# Side-chain substitutions in a minibinder against a YhcH/YjgK/YiaL family protein

The target is a bacterial protein of the YhcH/YjgK/YiaL family.

Target sequence: MIIDSLENSKLYEALHPGFQKAFRFIREFHQNEKEDGRYEIDGNDVYALVQSYTTLPSDQCKWESHDKYIDIQYIVRGKEIIGYAPRNTLVSSTGYNAEKDITFYENQAGTDIRLTDGMYAILYPWDGHKPKCIYDEASNIKKIVVKVKL

Starting minibinder, 83 residues: GDDDDFDIEVELELDDGVDEDDIEIEATADAADDFVMIKMKVNGKEMAQMVDDDDEEEAERYARAFFRYLGIKVRVRIRLRRR

Predicted starting complex, target first:
Amino acid sequence: MIIDSLENSKLYEALHPGFQKAFRFIREFHQNEKEDGRYEIDGNDVYALVQSYTTLPSDQCKWESHDKYIDIQYIVRGKEIIGYAPRNTLVSSTGYNAEKDITFYENQAGTDIRLTDGMYAILYPWDGHKPKCIYDEASNIKKIVVKVKL
Amino acid sequence: GDDDDFDIEVELELDDGVDEDDIEIEATADAADDFVMIKMKVNGKEMAQMVDDDDEEEAERYARAFFRYLGIKVRVRIRLRRR
């Protein structure tokens, strides 16, 4: 797992060819914001989901992991907690859904990662995460999730 | 696309003292692979969230959080219908 801000993104671009494309999309988004929706960056290898939502109480959020894609979860504006735990410490509740590339887990305590404007988390398949959680008060979030095929 | 594949119904049950005429709401649901992008605009404020295409309960959860954040006291139900 990597937690950092957009100005440092070049440090990580050598880790995967899709990361350069992901951070380019994010930088360009700040120059000309797009509507919420799905955007292809490099076919199915790299795509973005632009989303807006209000954060939820932690007990209404779900632990998840992905097997085929790396998540770059970037906060355009707002404040949220992403819960973190190594996936091997989580108890599966649904098994792996190959069509949606997702596994859900039973709710449990983890490490609270605080994200706000201009910050991101890079979440690999072994990084269990619980996104969309309230930090101190409900926040309306604009988020970009870039999916990068492993 | 823009022209398919879901109808969305948003049903509001208003609390006492809430005037229906004070609530302007628009909602759309658009297919996106194995998900549905739900967009809702309430009194000029917007949300958009991807949910599973048959997960009305998830959609309702986000809608309730949105109305609560806006300070509008309603009970909300979401129905999604694939065409």

Every structure and binding outcome described here is a computed prediction, and none has been measured.

## The binder's helix and strands

The first mutant carries R61A, in the binder's first helix. Its predicted effect on affinity is detrimental. The substitution trims a long, positive side chain to a methyl group, but neither version can be placed reliably on the target, so no contact explains the difference. The starting design remains the incumbent, the best design so far and the parent of the next mutant.

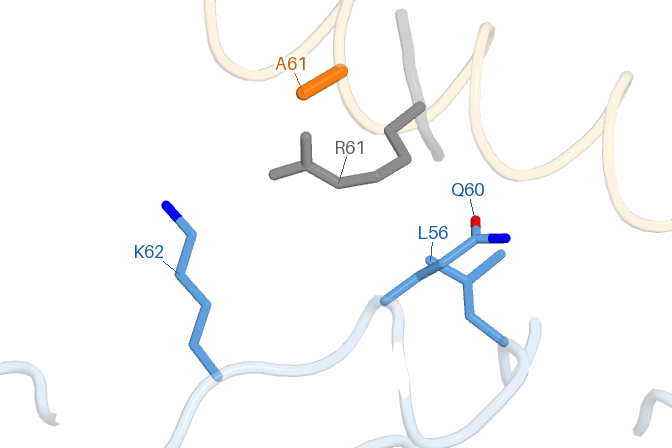
Binder substitution R61A, with the old side chain in gray, the new one in orange, and target L56, Q60 and K62 in blue. In every panel, a dashed line is a polar contact in that particular model; the text goes by what most predictions agree on, which may be fewer bonds.

The next mutant combines E46R and M50V, both in the fourth strand. Its predicted affinity goes up sharply, and a well-defined complex emerges. Binder V50 rests against target Q51 and hydrogen bonds to it through its own backbone, while binder R46 only grazes target S52. Valine favors extended backbones and may help the two strands meet, but the charge reversal at position 46 could also matter, and neither can be credited alone. Both are carried forward in the new incumbent.

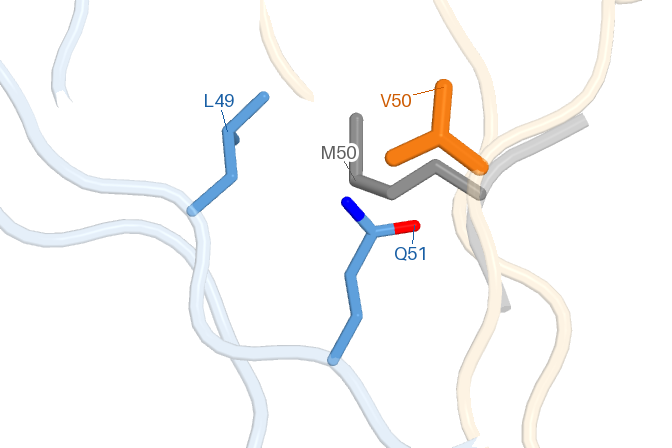
Binder substitution M50V, with target L49 and Q51.

A32Y in the second strand, together with A48Q in the fourth, is predicted to be strongly unfavorable for binding. In the incumbent, binder A32 brushes target R38, while binder A48 lies against target D36 and shares a main-chain hydrogen bond with target S52. With both alanines enlarged, the binder has no dependable placement. Crowding is plausible, although this mutant cannot show which site is responsible.

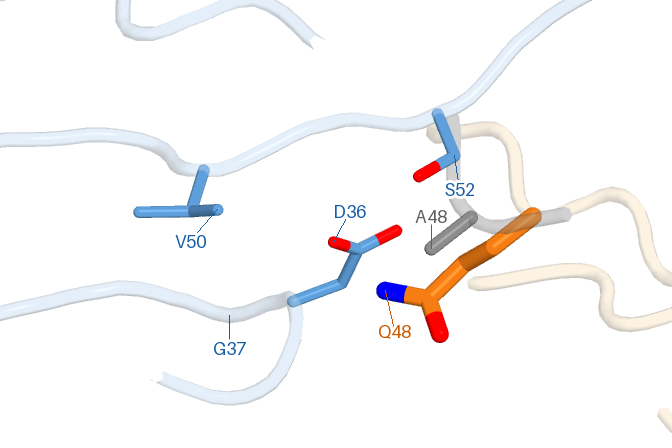
Binder substitution A48Q, with target D36, G37, V50 and S52.

## The helix beside target K62 and K132

The model suggests that Y62D, in the helix, leaves affinity for the target lower than before. Binder Y62 leans on target L56 and hydrogen bonds to target K132. Aspartate forms a salt bridge with that lysine, as does binder E58, but the L56 contact disappears, along with the bridge from binder D52 to target K100. The new charge pairs apparently do not repay these losses.

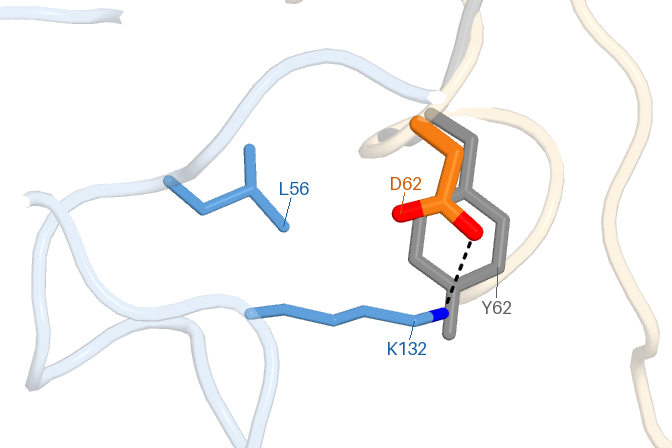
Binder substitution Y62D, with target L56 and K132.

One residue earlier, the expected consequence of R61D is greatly weakened binding. Locally the exchange looks attractive: binder R61 sits near the like charge of target K62, whereas aspartate contacts that lysine and forms a salt bridge with it. Elsewhere, however, target K100 loses both its packing with binder D34 and its bridge to binder D52. The new pairing may shift the binder at the expense of that target loop.

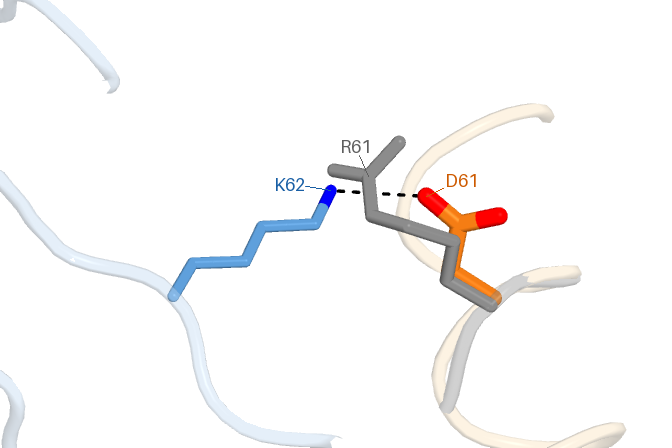
Binder substitution R61D beside target K62, with the old binder laid onto the new pose.

## Around target D36 and the strand bearing S52 and T54

K39E, in the third strand, is predicted to reduce affinity greatly compared with the incumbent. Binder K39 donates a hydrogen bond to the backbone of target D36, and the glutamate mutant has no well-defined binding mode. Glutamate cannot normally donate such a bond and would bring negative charge close to an aspartate, either of which could account for the result.

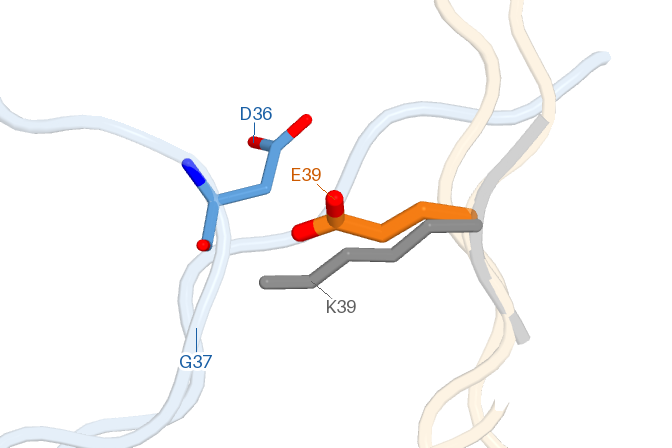
Binder substitution K39E near target D36 and G37, with the mutant laid onto the earlier design's pose.

For the helix substitution F66Y, the computed effect on affinity is severely detrimental. Both rings make only glancing contact with target T54, and binder Y69 loses its packing against target S139. These small changes do not explain so large a decline. The added hydroxyl might disturb how the helix sits on the binder's own core, but this is conjecture.

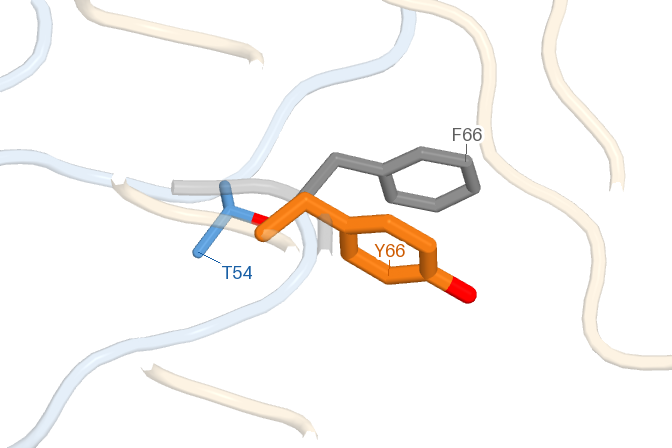
Binder substitution F66Y, with target T54.

When A48Q is made alone in the fourth strand, predicted affinity goes down steeply. Alanine fits against target D36 while its backbone pairs with that of target S52, and glutamine leaves no trustworthy arrangement of the two proteins. This substitution is therefore sufficient to explain the earlier double mutant, while the effect of A32Y stays unknown. A long side chain probably cannot fit where the backbones approach so closely.

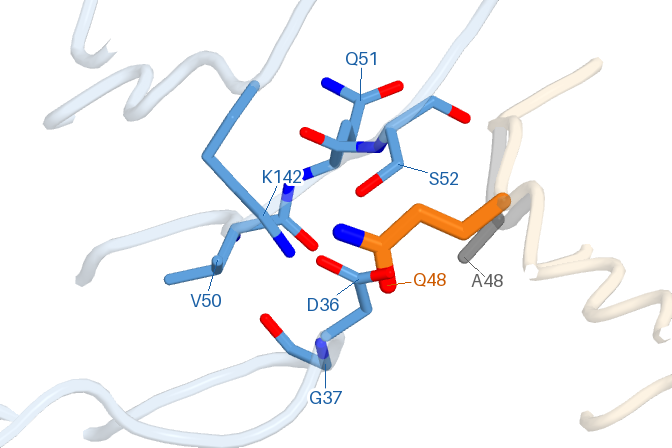
Binder substitution A48Q among target D36, G37, V50, Q51, S52 and K142, with the mutant laid onto the earlier design's pose.

## Around target L56 and K100

The loop substitution D53Q, paired with Y62F in the helix, is modelled as highly unfavorable for binding. It removes the charge with which binder D53 bridges to target K100, and the hydroxyl with which binder Y62 bonds to target K132. Phenylalanine could in principle still cover target L56, but the binder's position becomes uncertain. The contributions of the two substitutions cannot be separated.

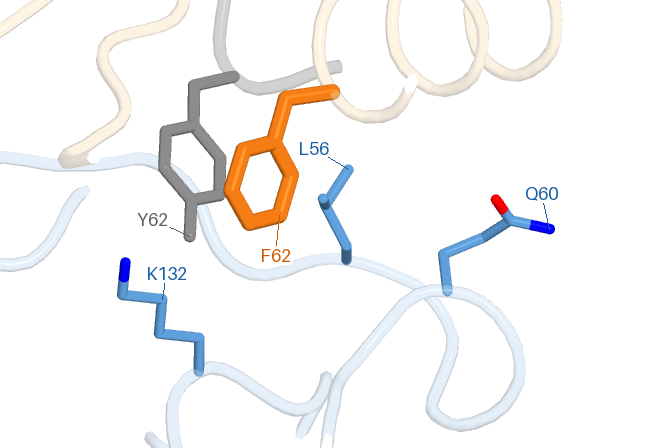
Binder substitution Y62F, with target L56, Q60 and K132.

The model suggests that R61L leaves affinity about where it was. On the helix, leucine ends the like-charge encounter with target K62 and settles against target L56 and Q60. Binder D34 loses its contact with target K100, as it does with R61D, but here the salt bridge from binder D52 survives, which may partly explain the different outcomes. With no clear gain, the incumbent keeps R61.

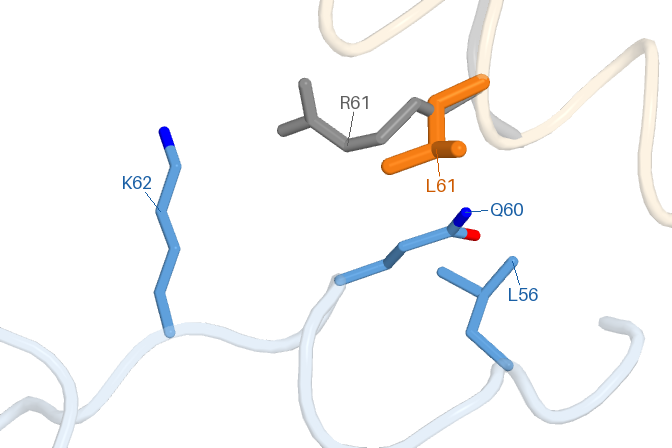
Binder substitution R61L, with target L56, Q60 and K62.

At the neighboring helix position, the predicted consequence of Y62H is weakened binding. Histidine retains the contact with target L56 and lies against target K132 without tyrosine's hydrogen bond. Binder E58 gains a salt bridge with target K62, but binder D52 trades its bridge to target K100 for contact with target F104, and binder Y69 leaves target A138 and S139. As with aspartate, a smaller residue here seems to unsettle contacts well beyond its own.

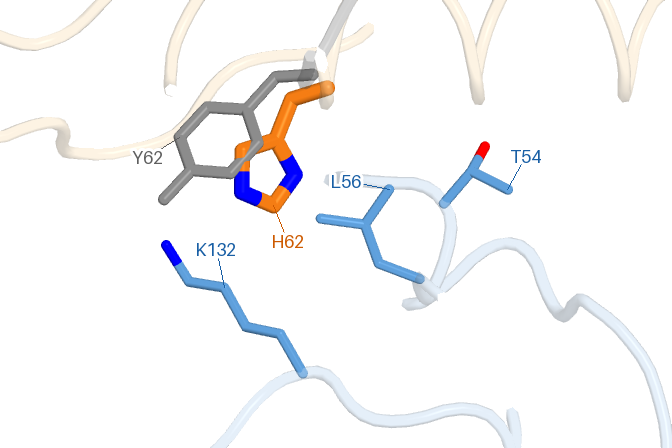
Binder substitution Y62H, with target T54, L56 and K132.

## The binder loop facing target R38

Relative to the incumbent, the loop substitution D33I is expected to reduce affinity by a wide margin. Binder D33 forms a salt bridge with target R38, whereas isoleucine merely skims target E99. The hydrogen bond from binder Y62 to target K132 also disappears. A hydrophobic side chain offers the arginine no countercharge, which is the likeliest source of the penalty.

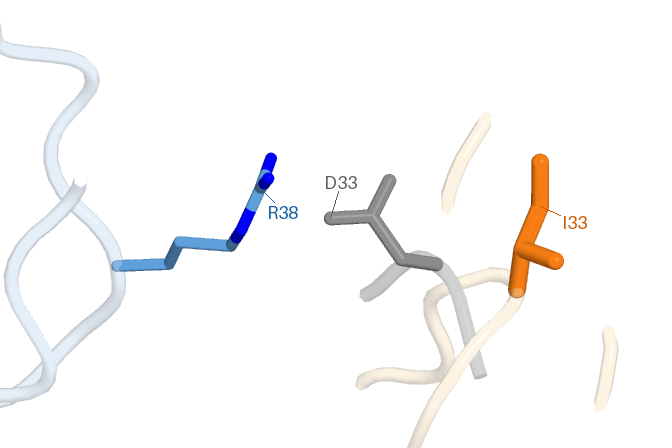
Binder substitution D33I, with target R38.

For D33S in the same loop, combined with R46Q in the fourth strand, the modelled effect on affinity is detrimental. Serine gives up the bridge to target R38 and finds no lasting partner, while glutamine replaces a faint contact with target S52 by a hydrogen bond to target D36. Binder D52, Y62 and Y69 also lose interactions with target K100, K132 and A138, respectively. The result is consistent with a preference for an acid at position 33, although it does not isolate that site.

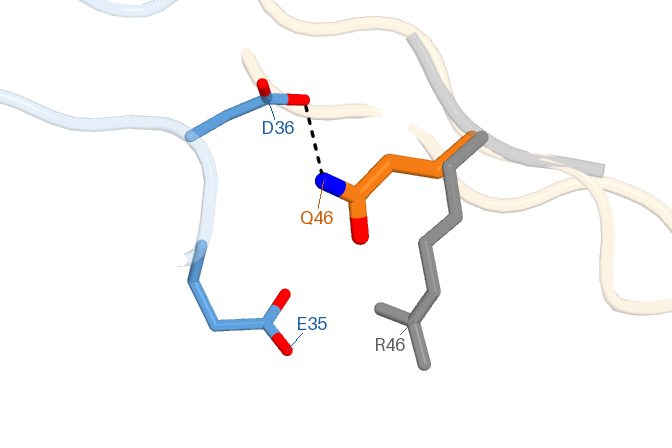
Binder substitution R46Q, with target E35 and D36.

## The fourth strand and its surroundings

Q49T, in the fourth strand, is predicted to be roughly neutral for binding. Threonine keeps glutamine's packing against target Y53 and adds hydrogen bonds to target Q51 and K132. Binder D52, E58 and Y62 gain interactions with target F104, K62 and Y53, respectively. However, binder K39 and Y62 lose their hydrogen bonds to the target, and binder A65 parts from target L56. The changes appear to cancel, and the incumbent stands.

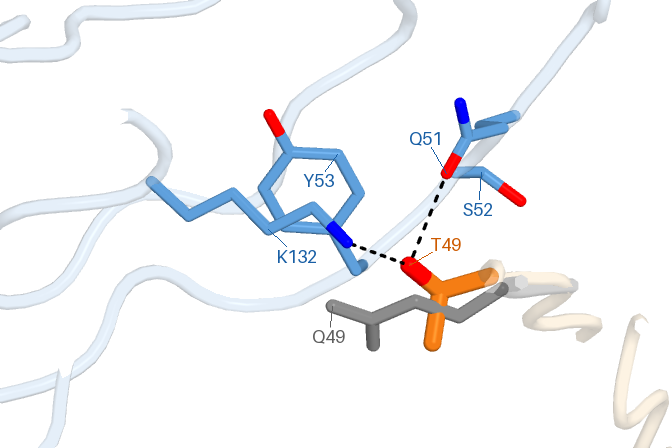
Binder substitution Q49T, with target Q51, S52, Y53 and K132.

At the same position, the model suggests that Q49L leaves affinity higher than before. Leucine exchanges the packing against target Y53 for light contacts with target Q51, S52 and K132, and binder E58 gains a bridge to target K62. Binder V50 and Y69 lose packing against target Q51 and A138, and the hydrogen bond from binder Y62 to target K132 goes too, suggesting that it is dispensable. The contacts do not clearly explain the gain, since the E58 bridge also appears with threonine. Leucine may simply cost less to shield from water than either polar residue. This mutant becomes the incumbent.

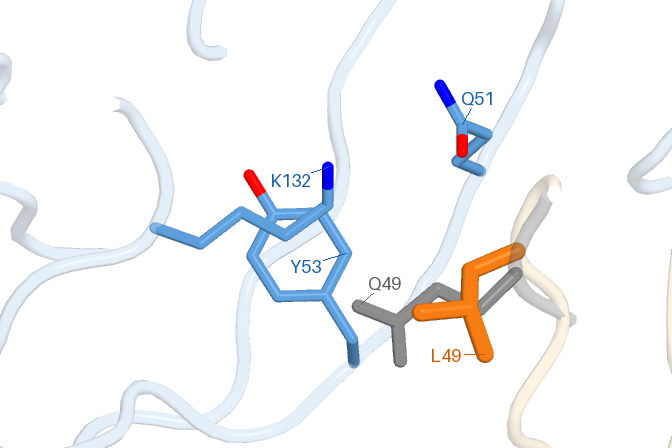
Binder substitution Q49L, with target Q51, Y53 and K132.

In the loop that follows this strand, the computed consequence of D55S is much weaker binding. Binder D55 forms a salt bridge with target K62, and with serine in its place no reliable complex is found. A neutral hydroxyl cannot reproduce that charge pair, which presumably helps to orient the binder.

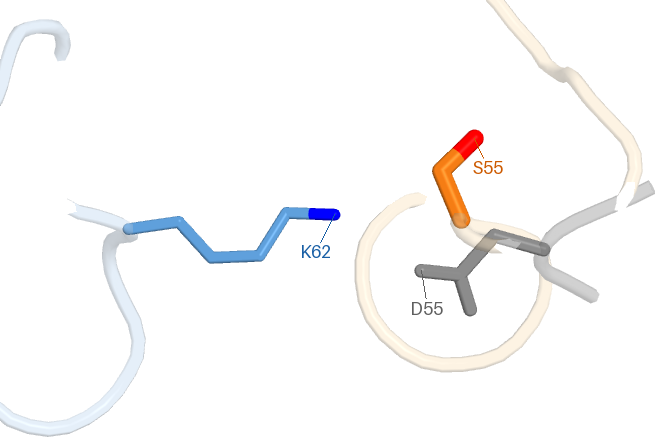
Binder substitution D55S near target K62, with the mutant laid onto the earlier design's pose.

Back in the fourth strand, A48S is predicted to preserve roughly the incumbent's affinity. Serine keeps alanine's contact with target D36 and its main-chain pairing with target S52, and adds hydrogen bonds to D36 and to the S52 backbone. Set beside A48Q, this suggests that small size matters most here, and the new bonds may only replace bonds to water. The incumbent retains alanine.

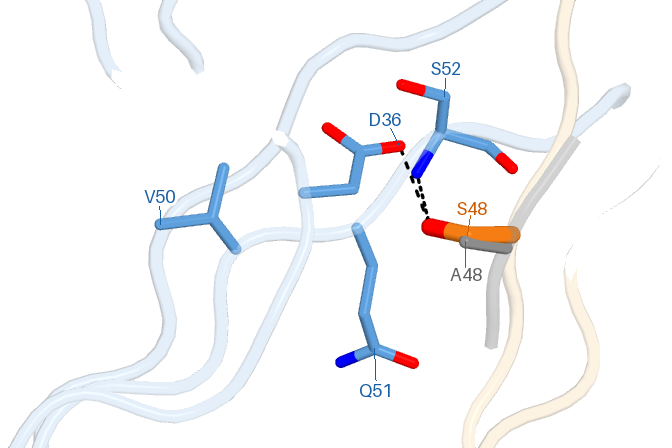
Binder substitution A48S, with target D36, V50, Q51 and S52.

With A32V, in the second strand, the expected effect on affinity is beneficial. In the current incumbent, binder A32 has no persistent target contact, whereas valine reaches target R38. Binder F35 also gains packing against target I102, the backbone of binder A48 makes a further hydrogen bond to target S52, and binder V50 again rests on target Q51. Valine suits a strand and can lie along the nonpolar part of an arginine, which may seat the binder more snugly. The substitution is kept.

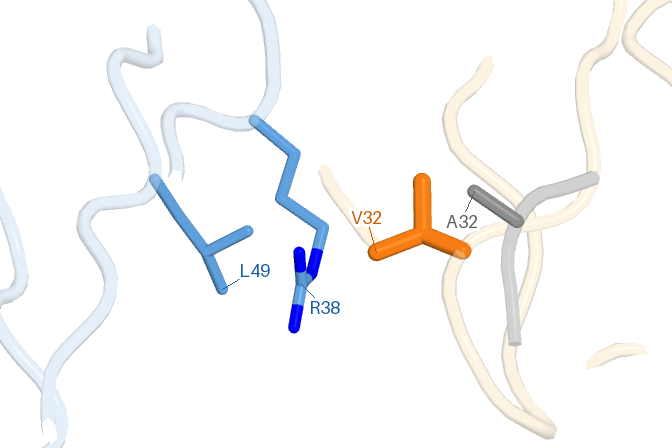
Binder substitution A32V, with target R38 and L49.

## The interface as a whole

The best design overall carries A32V, E46R, Q49L and M50V. It is predicted to bind far better than the starting design, and its interface is modelled with confidence.

Final sequence: GDDDDFDIEVELELDDGVDEDDIEIEATADAVDDFVMIKMKVNGKRMALVVDDDDEEEAERYARAFFRYLGIKVRVRIRLRRR

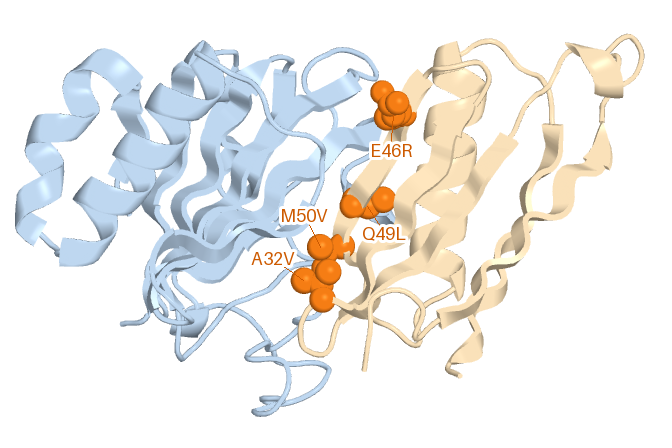
The whole final complex, with the target in pale blue, the binder in pale orange, and the side chains that differ from the start as orange spheres.

The predictions favor a binder whose fourth strand lies closely along the target strand bearing Q51, S52 and Y53. Binder position 48 needs a small side chain, with alanine and serine about equal, and leucine is the best residue tried at 49. Valine at 50 contacts target L49 and Q51, although its benefit is seen only together with arginine at 46. Nearby, the models favor valine at binder position 32 and aspartate at 33, both engaging target R38, and lysine at 39, bonding to the backbone of target D36.

Around these strands, the predictions favor acidic loop residues facing the target's lysines: binder D55 against target K62, and binder D52 and D53 against target K100. The support for D55 is direct, whereas that for D52 and D53 comes from accompanying contact losses and a double mutant. On the binder's helix, tyrosine is preferred at 62, against target L56 and K132, and phenylalanine at 66, while 61 accepts arginine or leucine. Binder A65 and Y69 cover target T54, but their alternatives are untested.

The predictions disfavor a long side chain at binder position 48, acids at 39, 61 or 62, histidine at 62, tyrosine at 66, and removal of the negative charge at 33 or 55. An added salt bridge or hydrogen bond does not by itself raise predicted affinity, and is best judged by whether the strand pairing and the existing charge pairs survive it.